Biochemist: The target is a bacterial GNAT family N-acetyltransferase: MSAPDKSTWLSVDGDRLVGFAQLRWGAAPRCVPASSPGEIQRLYVVADWHGRGVAHELMNTCIDDLKRRGSDVVWLGVWERNPRAIAFYRKFGFVEVGEHVFPLGRDPQRDIVMMRALTR

The starting nanobody is: QVQLQESGGGLVQAGSSLRLACAATGSIDSPDAMGWYRQAPGKQRGMVAIIYLVGVTDYADSVKGRFTISRDNAKNTVYLQMNSLKPEDTATYYCHAKYGGGLYGRRPPTDYWGQGTQVTVSS

Structure prediction before any mutation:
Amino acid sequence: MSAPDKSTWLSVDGDRLVGFAQLRWGAAPRCVPASSPGEIQRLYVVADWHGRGVAHELMNTCIDDLKRRGSDVVWLGVWERNPRAIAFYRKFGFVEVGEHVFPLGRDPQRDIVMMRALTR
Amino acid sequence: QVQLQESGGGLVQAGSSLRLACAATGSIDSPDAMGWYRQAPGKQRGMVAIIYLVGVTDYADSVKGRFTISRDNAKNTVYLQMNSLKPEDTATYYCHAKYGGGLYGRRPPTDYWGQGTQVTVSS
Repeated sequence: MSAPDKSTWLSVDGDRLVGFAQLRWGAAPRCVPASSPGEIQRLYVVADWHGRGVAHELMNTCIDDLKRRGSDVVWLGVWERNPRAIAFYRKFGFVEVGEHVFPLGRDPQRDIVMMRALTR
Repeated sequence: QVQLQESGGGLVQAGSSLRLACAATGSIDSPDAMGWYRQAPGKQRGMVAIIYLVGVTDYADSVKGRFTISRDNAKNTVYLQMNSLKPEDTATYYCHAKYGGGLYGRRPPTDYWGQGTQVTVSS
């Protein structure tokens, strides 16, 4: 039986959700050279909890899960005009390796592809 | 462009039920969170209920056990089932959708609001 191709992690305060992350195992963009890539598909923190360490906790949990599952690289897309998120990912060792442009009506939006090696 | 259209408001007696609906149009992607907020005259707009893409819900204490939020991802529609209505539930109810994964998302972080639907509960 193969491992699931997605994982969901929740951060809670008591019974209340304060953030979540979603991981996906599948094909990576060509700019991500990897044998067994894993993706952080979503990293969400409830607004009242911004700046309180929730994103850091979720990221560490994601990295641990990716390593446990045998991923050699983690990658993600992040909106180019989201400097706080880009700075956050850089602190975790992610580097920019490419881009992908998404149309948004007549206003094309550019995502930056970032990756980090996962070595023991 | 994302647009939110509320429906289902009205005038009802205390103890009655109403079901609000909010359809999101103009986007292929599902929002990270959808919810309902309400504002009575002279009050600030307050959270009533939120449902996250992962299916987790949260409620204001004043409505727990009486209100239920649900989401139909195929129709990009959120519903608020309001049971055991009280006069203090009287307010304009606004649909809210959050796209962009909050602070760390891959899309532009964007909040959308509906124009509101009136709920009036008489004693």

Every structure and binding outcome here comes from computation rather than experiment.

What do the replacements Tyr104Phe and Arg106Ile do to predicted binding?

Structural biologist: Decline. Binder Tyr104 and Arg106 lie in the CDR3 loop. The tyrosine nestles among target Leu43, Val45, Ala55, Ala85 and Phe88, while the arginine forms a salt bridge with target Glu39. The variant cannot be placed reliably, and neither replacement can be blamed alone.

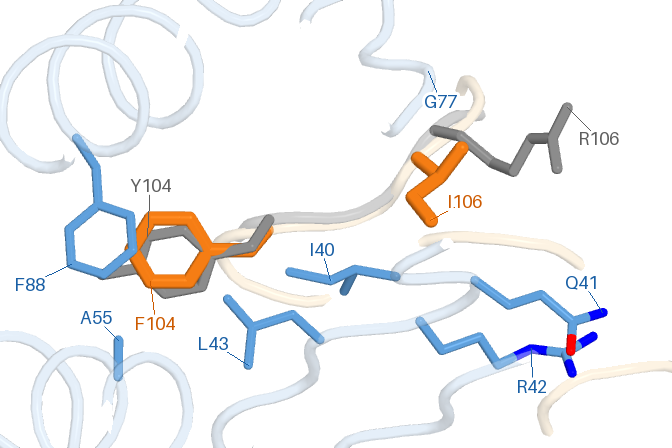
Tyr104Phe and Arg106Ile near target Leu43, Gly77 and Phe88, with old side chains gray, new ones orange and target residues blue. Dashes in these pictures mark polar contacts in a single prediction; the description keeps to bonds found in a majority of the models.

Biochemist: Is Tyr52Pro, in CDR2, a help, a hindrance or neither?

Structural biologist: A predicted hindrance. The tyrosine rests against target Leu17, Phe20, Tyr44 and Val46, and with proline no dependable complex emerges. Proline probably cannot cover this hydrophobic patch, and may also distort the backbone.

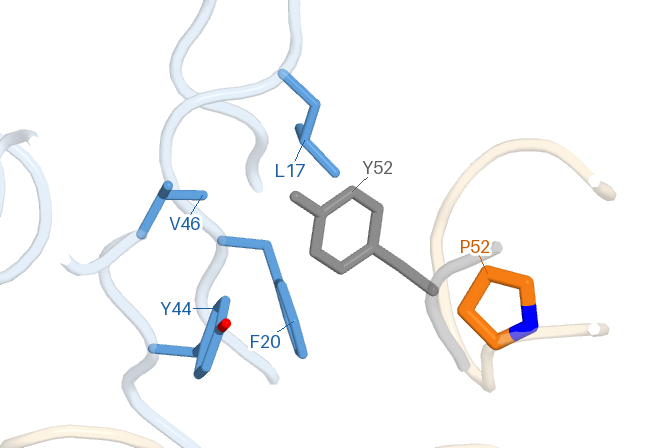
Tyr52Pro beside target Leu17, Phe20, Tyr44 and Val46.

Biochemist: Do Tyr52Gly and Tyr104Asn make the binder stick better?

Structural biologist: No, modelled binding is worse, and the binder's placement is again uncertain. Both aromatic rings leave hydrophobic surroundings, a plausible cost, though this trial cannot separate their effects.

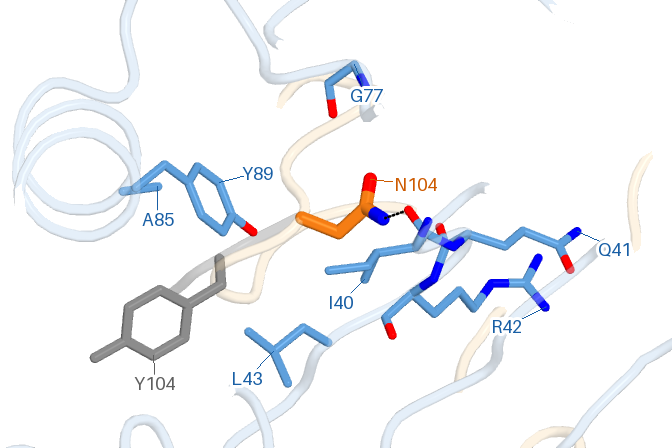
Tyr104Asn near target Leu43, Ala85 and Tyr89.

Biochemist: Is Pro108Met, in CDR3, predicted to bind more strongly?

Structural biologist: No, it appears comparable. Proline touches target Trp79, Leu104 and Gln109, whereas methionine keeps only Trp79. Binder Val54 gains contact with target Leu10, perhaps compensating. The parent sequence, our best so far, stays unchanged.

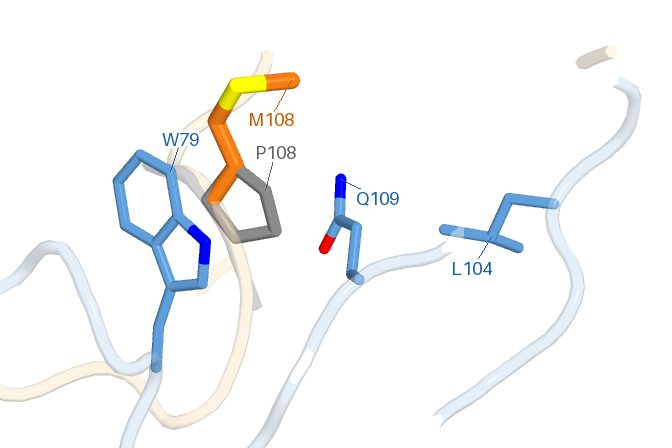
Pro108Met with target Trp79, Leu104 and Gln109.

Biochemist: What is the expected effect of Lys98Ser with Arg106Gln, both in CDR3?

Structural biologist: Essentially none. Serine gives up most of lysine's contact with target Tyr44. Glutamine loses the salt bridge to target Glu39 but hydrogen-bonds to the target backbone at Ile40, Gln41, Gly77 and Trp79, and removes a positive charge near target Arg24. These changes may balance out.

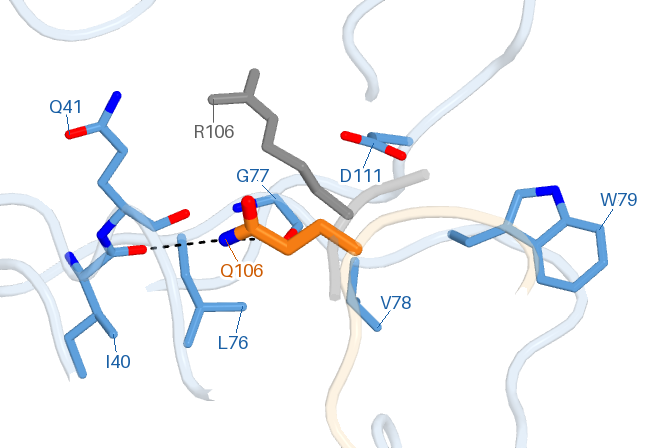
Arg106Gln among target Ile40, Gln41, Gly77 and Trp79.

Biochemist: What is your verdict on Gly101Glu?

Structural biologist: Neither help nor hindrance, by prediction. This CDR3 glycine grazes target Leu43 and Tyr44, and glutamate settles against Tyr44. Binder Val54 gains target Leu10, but binder Pro109 loses target Trp79.

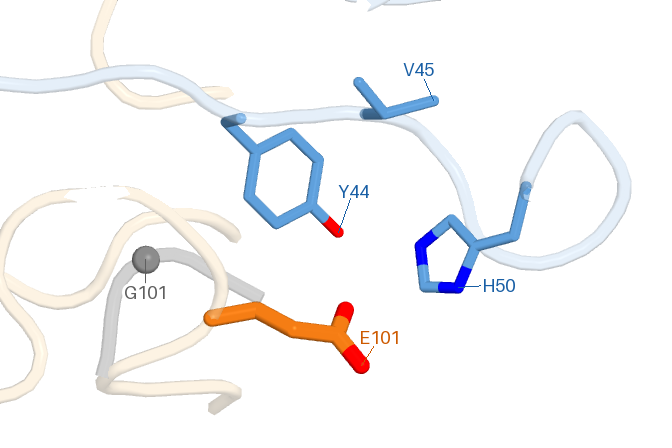
Gly101Glu near target Tyr44, Val45 and His50.

Biochemist: Does Pro109Gly improve binding?

Structural biologist: No, it worsens computed binding. This CDR3 proline lies against target Trp79, and the glycine variant has no trustworthy placement. The proline ring probably supplies both packing and loop stiffness. The starting design remains the parent sequence.

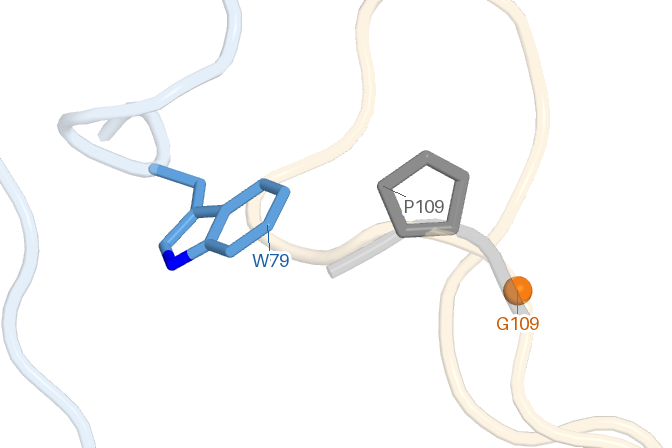
Pro109Gly beside target Trp79.

Biochemist: Is Leu103Gly predicted to bind more strongly?

Structural biologist: Yes, it appears to, and it becomes the parent sequence. Leucine's packing against target His50 and Arg84 goes, while the backbone hydrogen bond to target Asn82 stays. Its CDR3 neighbours gain backbone hydrogen bonds, Gly102 to target His50 and Gly105 to target Trp79, and binder Val54 reaches target Leu10. Removing bulk may let the loop seat more closely.

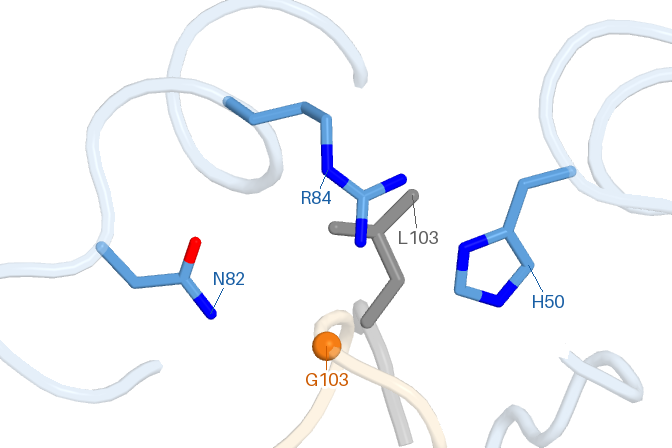
Leu103Gly with target His50, Asn82 and Arg84.

Biochemist: What is the prediction for Arg107Gly?

Structural biologist: Improvement. This CDR3 arginine only brushes target Trp79, Phe102 and Leu104, whereas the glycine backbone hydrogen-bonds to target Asp111. Binder Arg106 loses its salt bridge to that aspartate, but binder Gly26, Asp29 and Tyr99 gain contacts with target Gly105, Phe102 and Leu104, respectively. Shedding a loosely engaged side chain seems to improve the fit, and the replacement is kept.

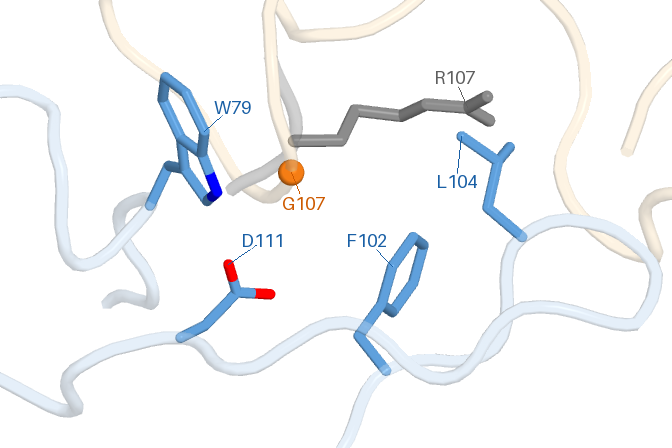
Arg107Gly near target Trp79, Phe102, Leu104 and Asp111.

Biochemist: Does Asp58Gln, in CDR2, help or hinder?

Structural biologist: Neither, really, in the model. Aspartate forms a salt bridge with target Arg16, which neutral glutamine hardly reaches, and binder Gly26 loses its hydrogen bond to target Gly105. The salt bridge looks dispensable, and the parent sequence stands.

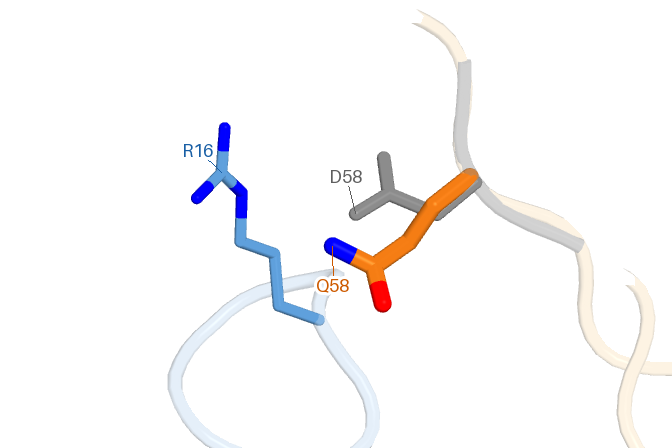
Asp58Gln beside target Arg16.

Biochemist: Do Tyr59His and Tyr99Phe make it stick better?

Structural biologist: No, predicted binding stays roughly where it is. In CDR2, either residue at 59 merely skims target Arg16. In CDR3, phenylalanine loses tyrosine's contact with target Leu104. The contacts gained by binder Gly26 and Asp29 also go, suggesting that they contribute little.

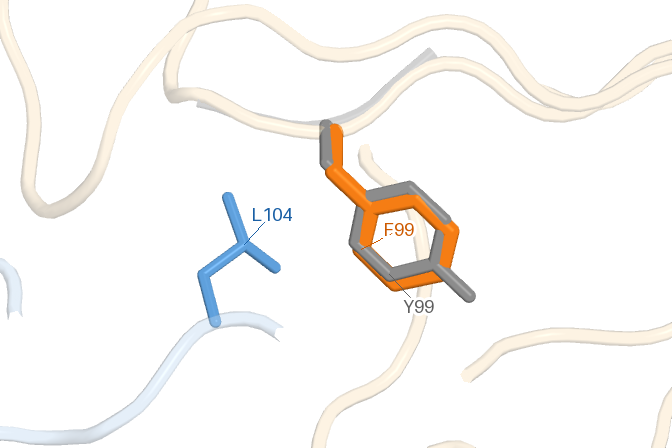
Tyr99Phe beside target Leu104.

Biochemist: Are Ile28Val and Asp32Glu, in CDR1, expected to strengthen binding?

Structural biologist: No, the variant appears comparable. Valine loses isoleucine's contact with target Pro103. Glutamate preserves the salt bridge to target Arg42 and packing against Tyr44, and also reaches target Phe20. Binder Tyr99 and Arg106 lose target Leu104 and Phe102, respectively. Neither replacement is kept.

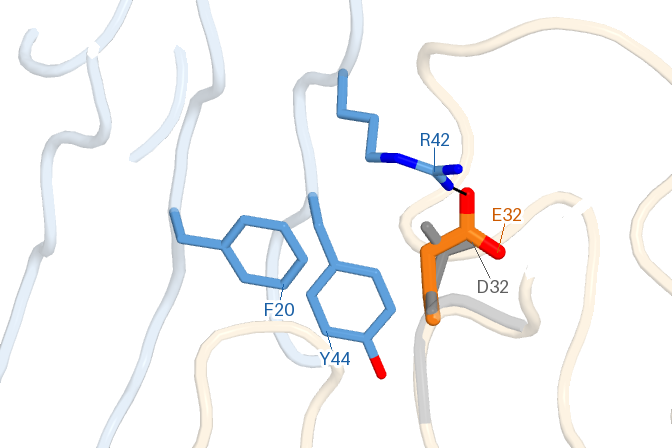
Asp32Glu with target Phe20, Arg42 and Tyr44.

Biochemist: How would you sum up Gly105Thr, in CDR3?

Structural biologist: A predicted decline. Glycine makes a backbone-to-backbone hydrogen bond with target Trp79, while threonine has only glancing contacts. Binder Tyr104 gains target Ala85, but binder Asp29, Tyr99 and Arg106 lose packing. A branched side chain probably keeps the loop from lying close.

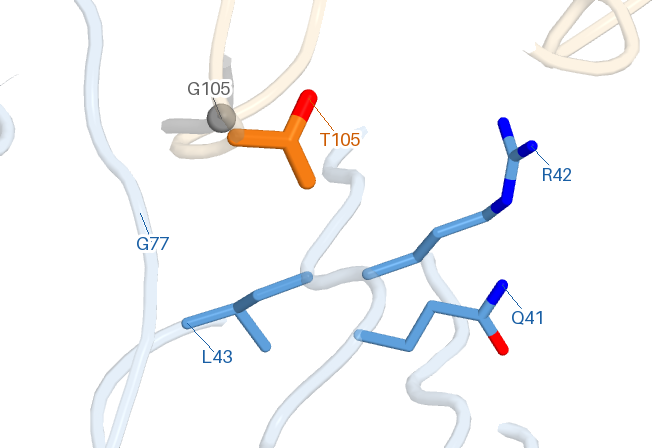
Gly105Thr near target Gln41, Arg42, Leu43 and Gly77.

Biochemist: What is your verdict on Ala33Val with Asp58Glu?

Structural biologist: A help, as modelled, and both enter the parent sequence. In CDR1, valine reaches target Tyr44, where alanine has no lasting contact. Glutamate loses the salt bridge to target Arg16. Binder Leu53 gains target Phe20 and binder Tyr104 gains target Ala85, while binder Asp29 and Tyr99 lose contacts. Better hydrophobic packing may explain the gain, but neither replacement is tested alone.

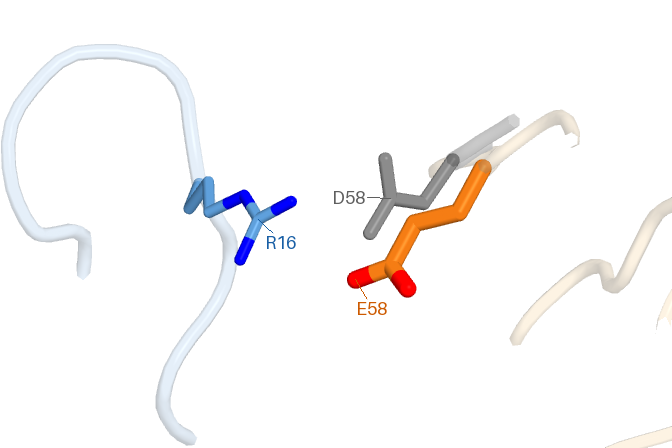
Asp58Glu beside target Arg16.

Biochemist: Do Tyr104Phe and Arg106Phe tighten binding?

Structural biologist: No, they weaken it in the prediction. Binder Phe104 keeps the hydrophobic contacts but, lacking a hydroxyl, loses a hydrogen bond to target Arg84. Binder Phe106 lies against target Arg42 and Asp111, giving up target Gly77 and the Glu39 salt bridge. Either polar loss could matter, and unlike the earlier glutamine at 106, phenylalanine offers no substitute hydrogen bonds.

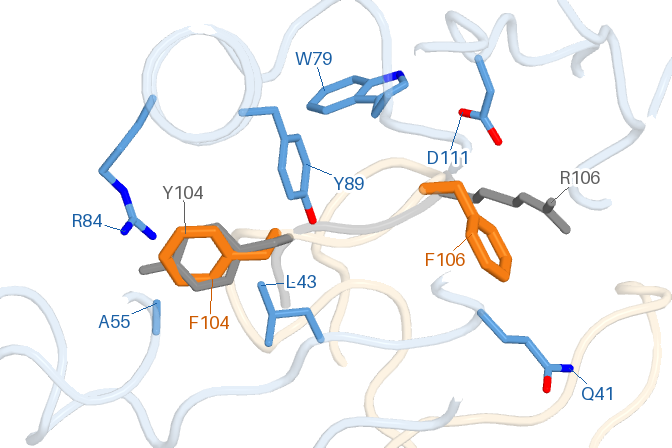
Tyr104Phe and Arg106Phe near target Leu43, Arg84, Tyr89 and Asp111.

Biochemist: Is Leu53Ile with Thr57Ala, both in CDR2, predicted to bind more strongly?

Structural biologist: Yes, it appears stronger, and both are kept. Isoleucine touches target Phe20 and Arg42 just as leucine does, and neither residue at 57 steadily meets the target. The contacts do not explain this gain.

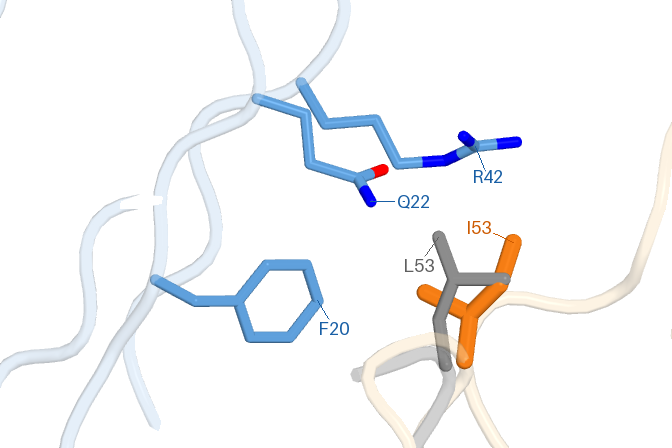
Leu53Ile with target Phe20, Gln22 and Arg42.

Biochemist: Which design is best overall?

Structural biologist: The one carrying Ala33Val, Leu53Ile, Thr57Ala, Asp58Glu, Leu103Gly and Arg107Gly. It has a confidently modelled interface and is predicted to bind far better than the start: QVQLQESGGGLVQAGSSLRLACAATGSIDSPDVMGWYRQAPGKQRGMVAIIYIVGVAEYADSVKGRFTISRDNAKNTVYLQMNSLKPEDTATYYCHAKYGGGGYGRGPPTDYWGQGTQVTVSS

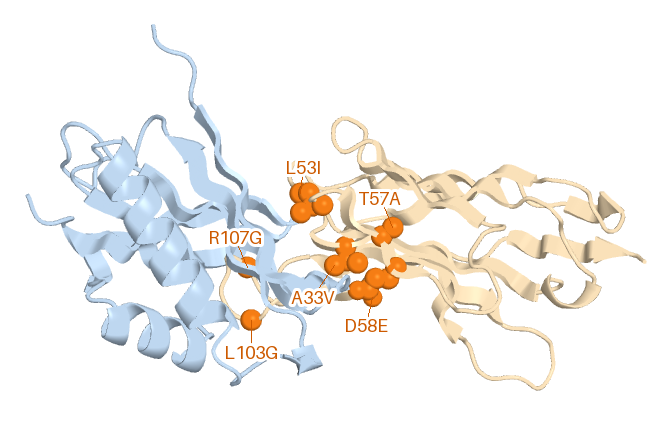
The final complex, with the target pale blue, the binder pale orange and side chains that differ from the start as orange spheres.

Biochemist: What does this target want from a binder?

Structural biologist: The predictions favor hydrophobic anchors and a close-fitting CDR3 backbone. Binder Tyr104 sits in the pocket around target Leu43 and Phe88, although it is never replaced alone. Binder Tyr52, supported by Val33, Ile53, Val54 and Val56, covers the patch around target Leu17, Phe20 and Tyr44. Glycines at binder 103, 105 and 107 allow backbone hydrogen bonds, and binder Pro109 rests on target Trp79.

An acidic residue at binder 32 suits target Arg42, and binder 106 seems to prefer a polar partner for the target, arginine or glutamine. The salt bridge to target Arg16 appears optional. In the binder, the predictions argue against removing either anchoring tyrosine or Pro109, putting bulk at those glycines and, less certainly, making 106 hydrophobic.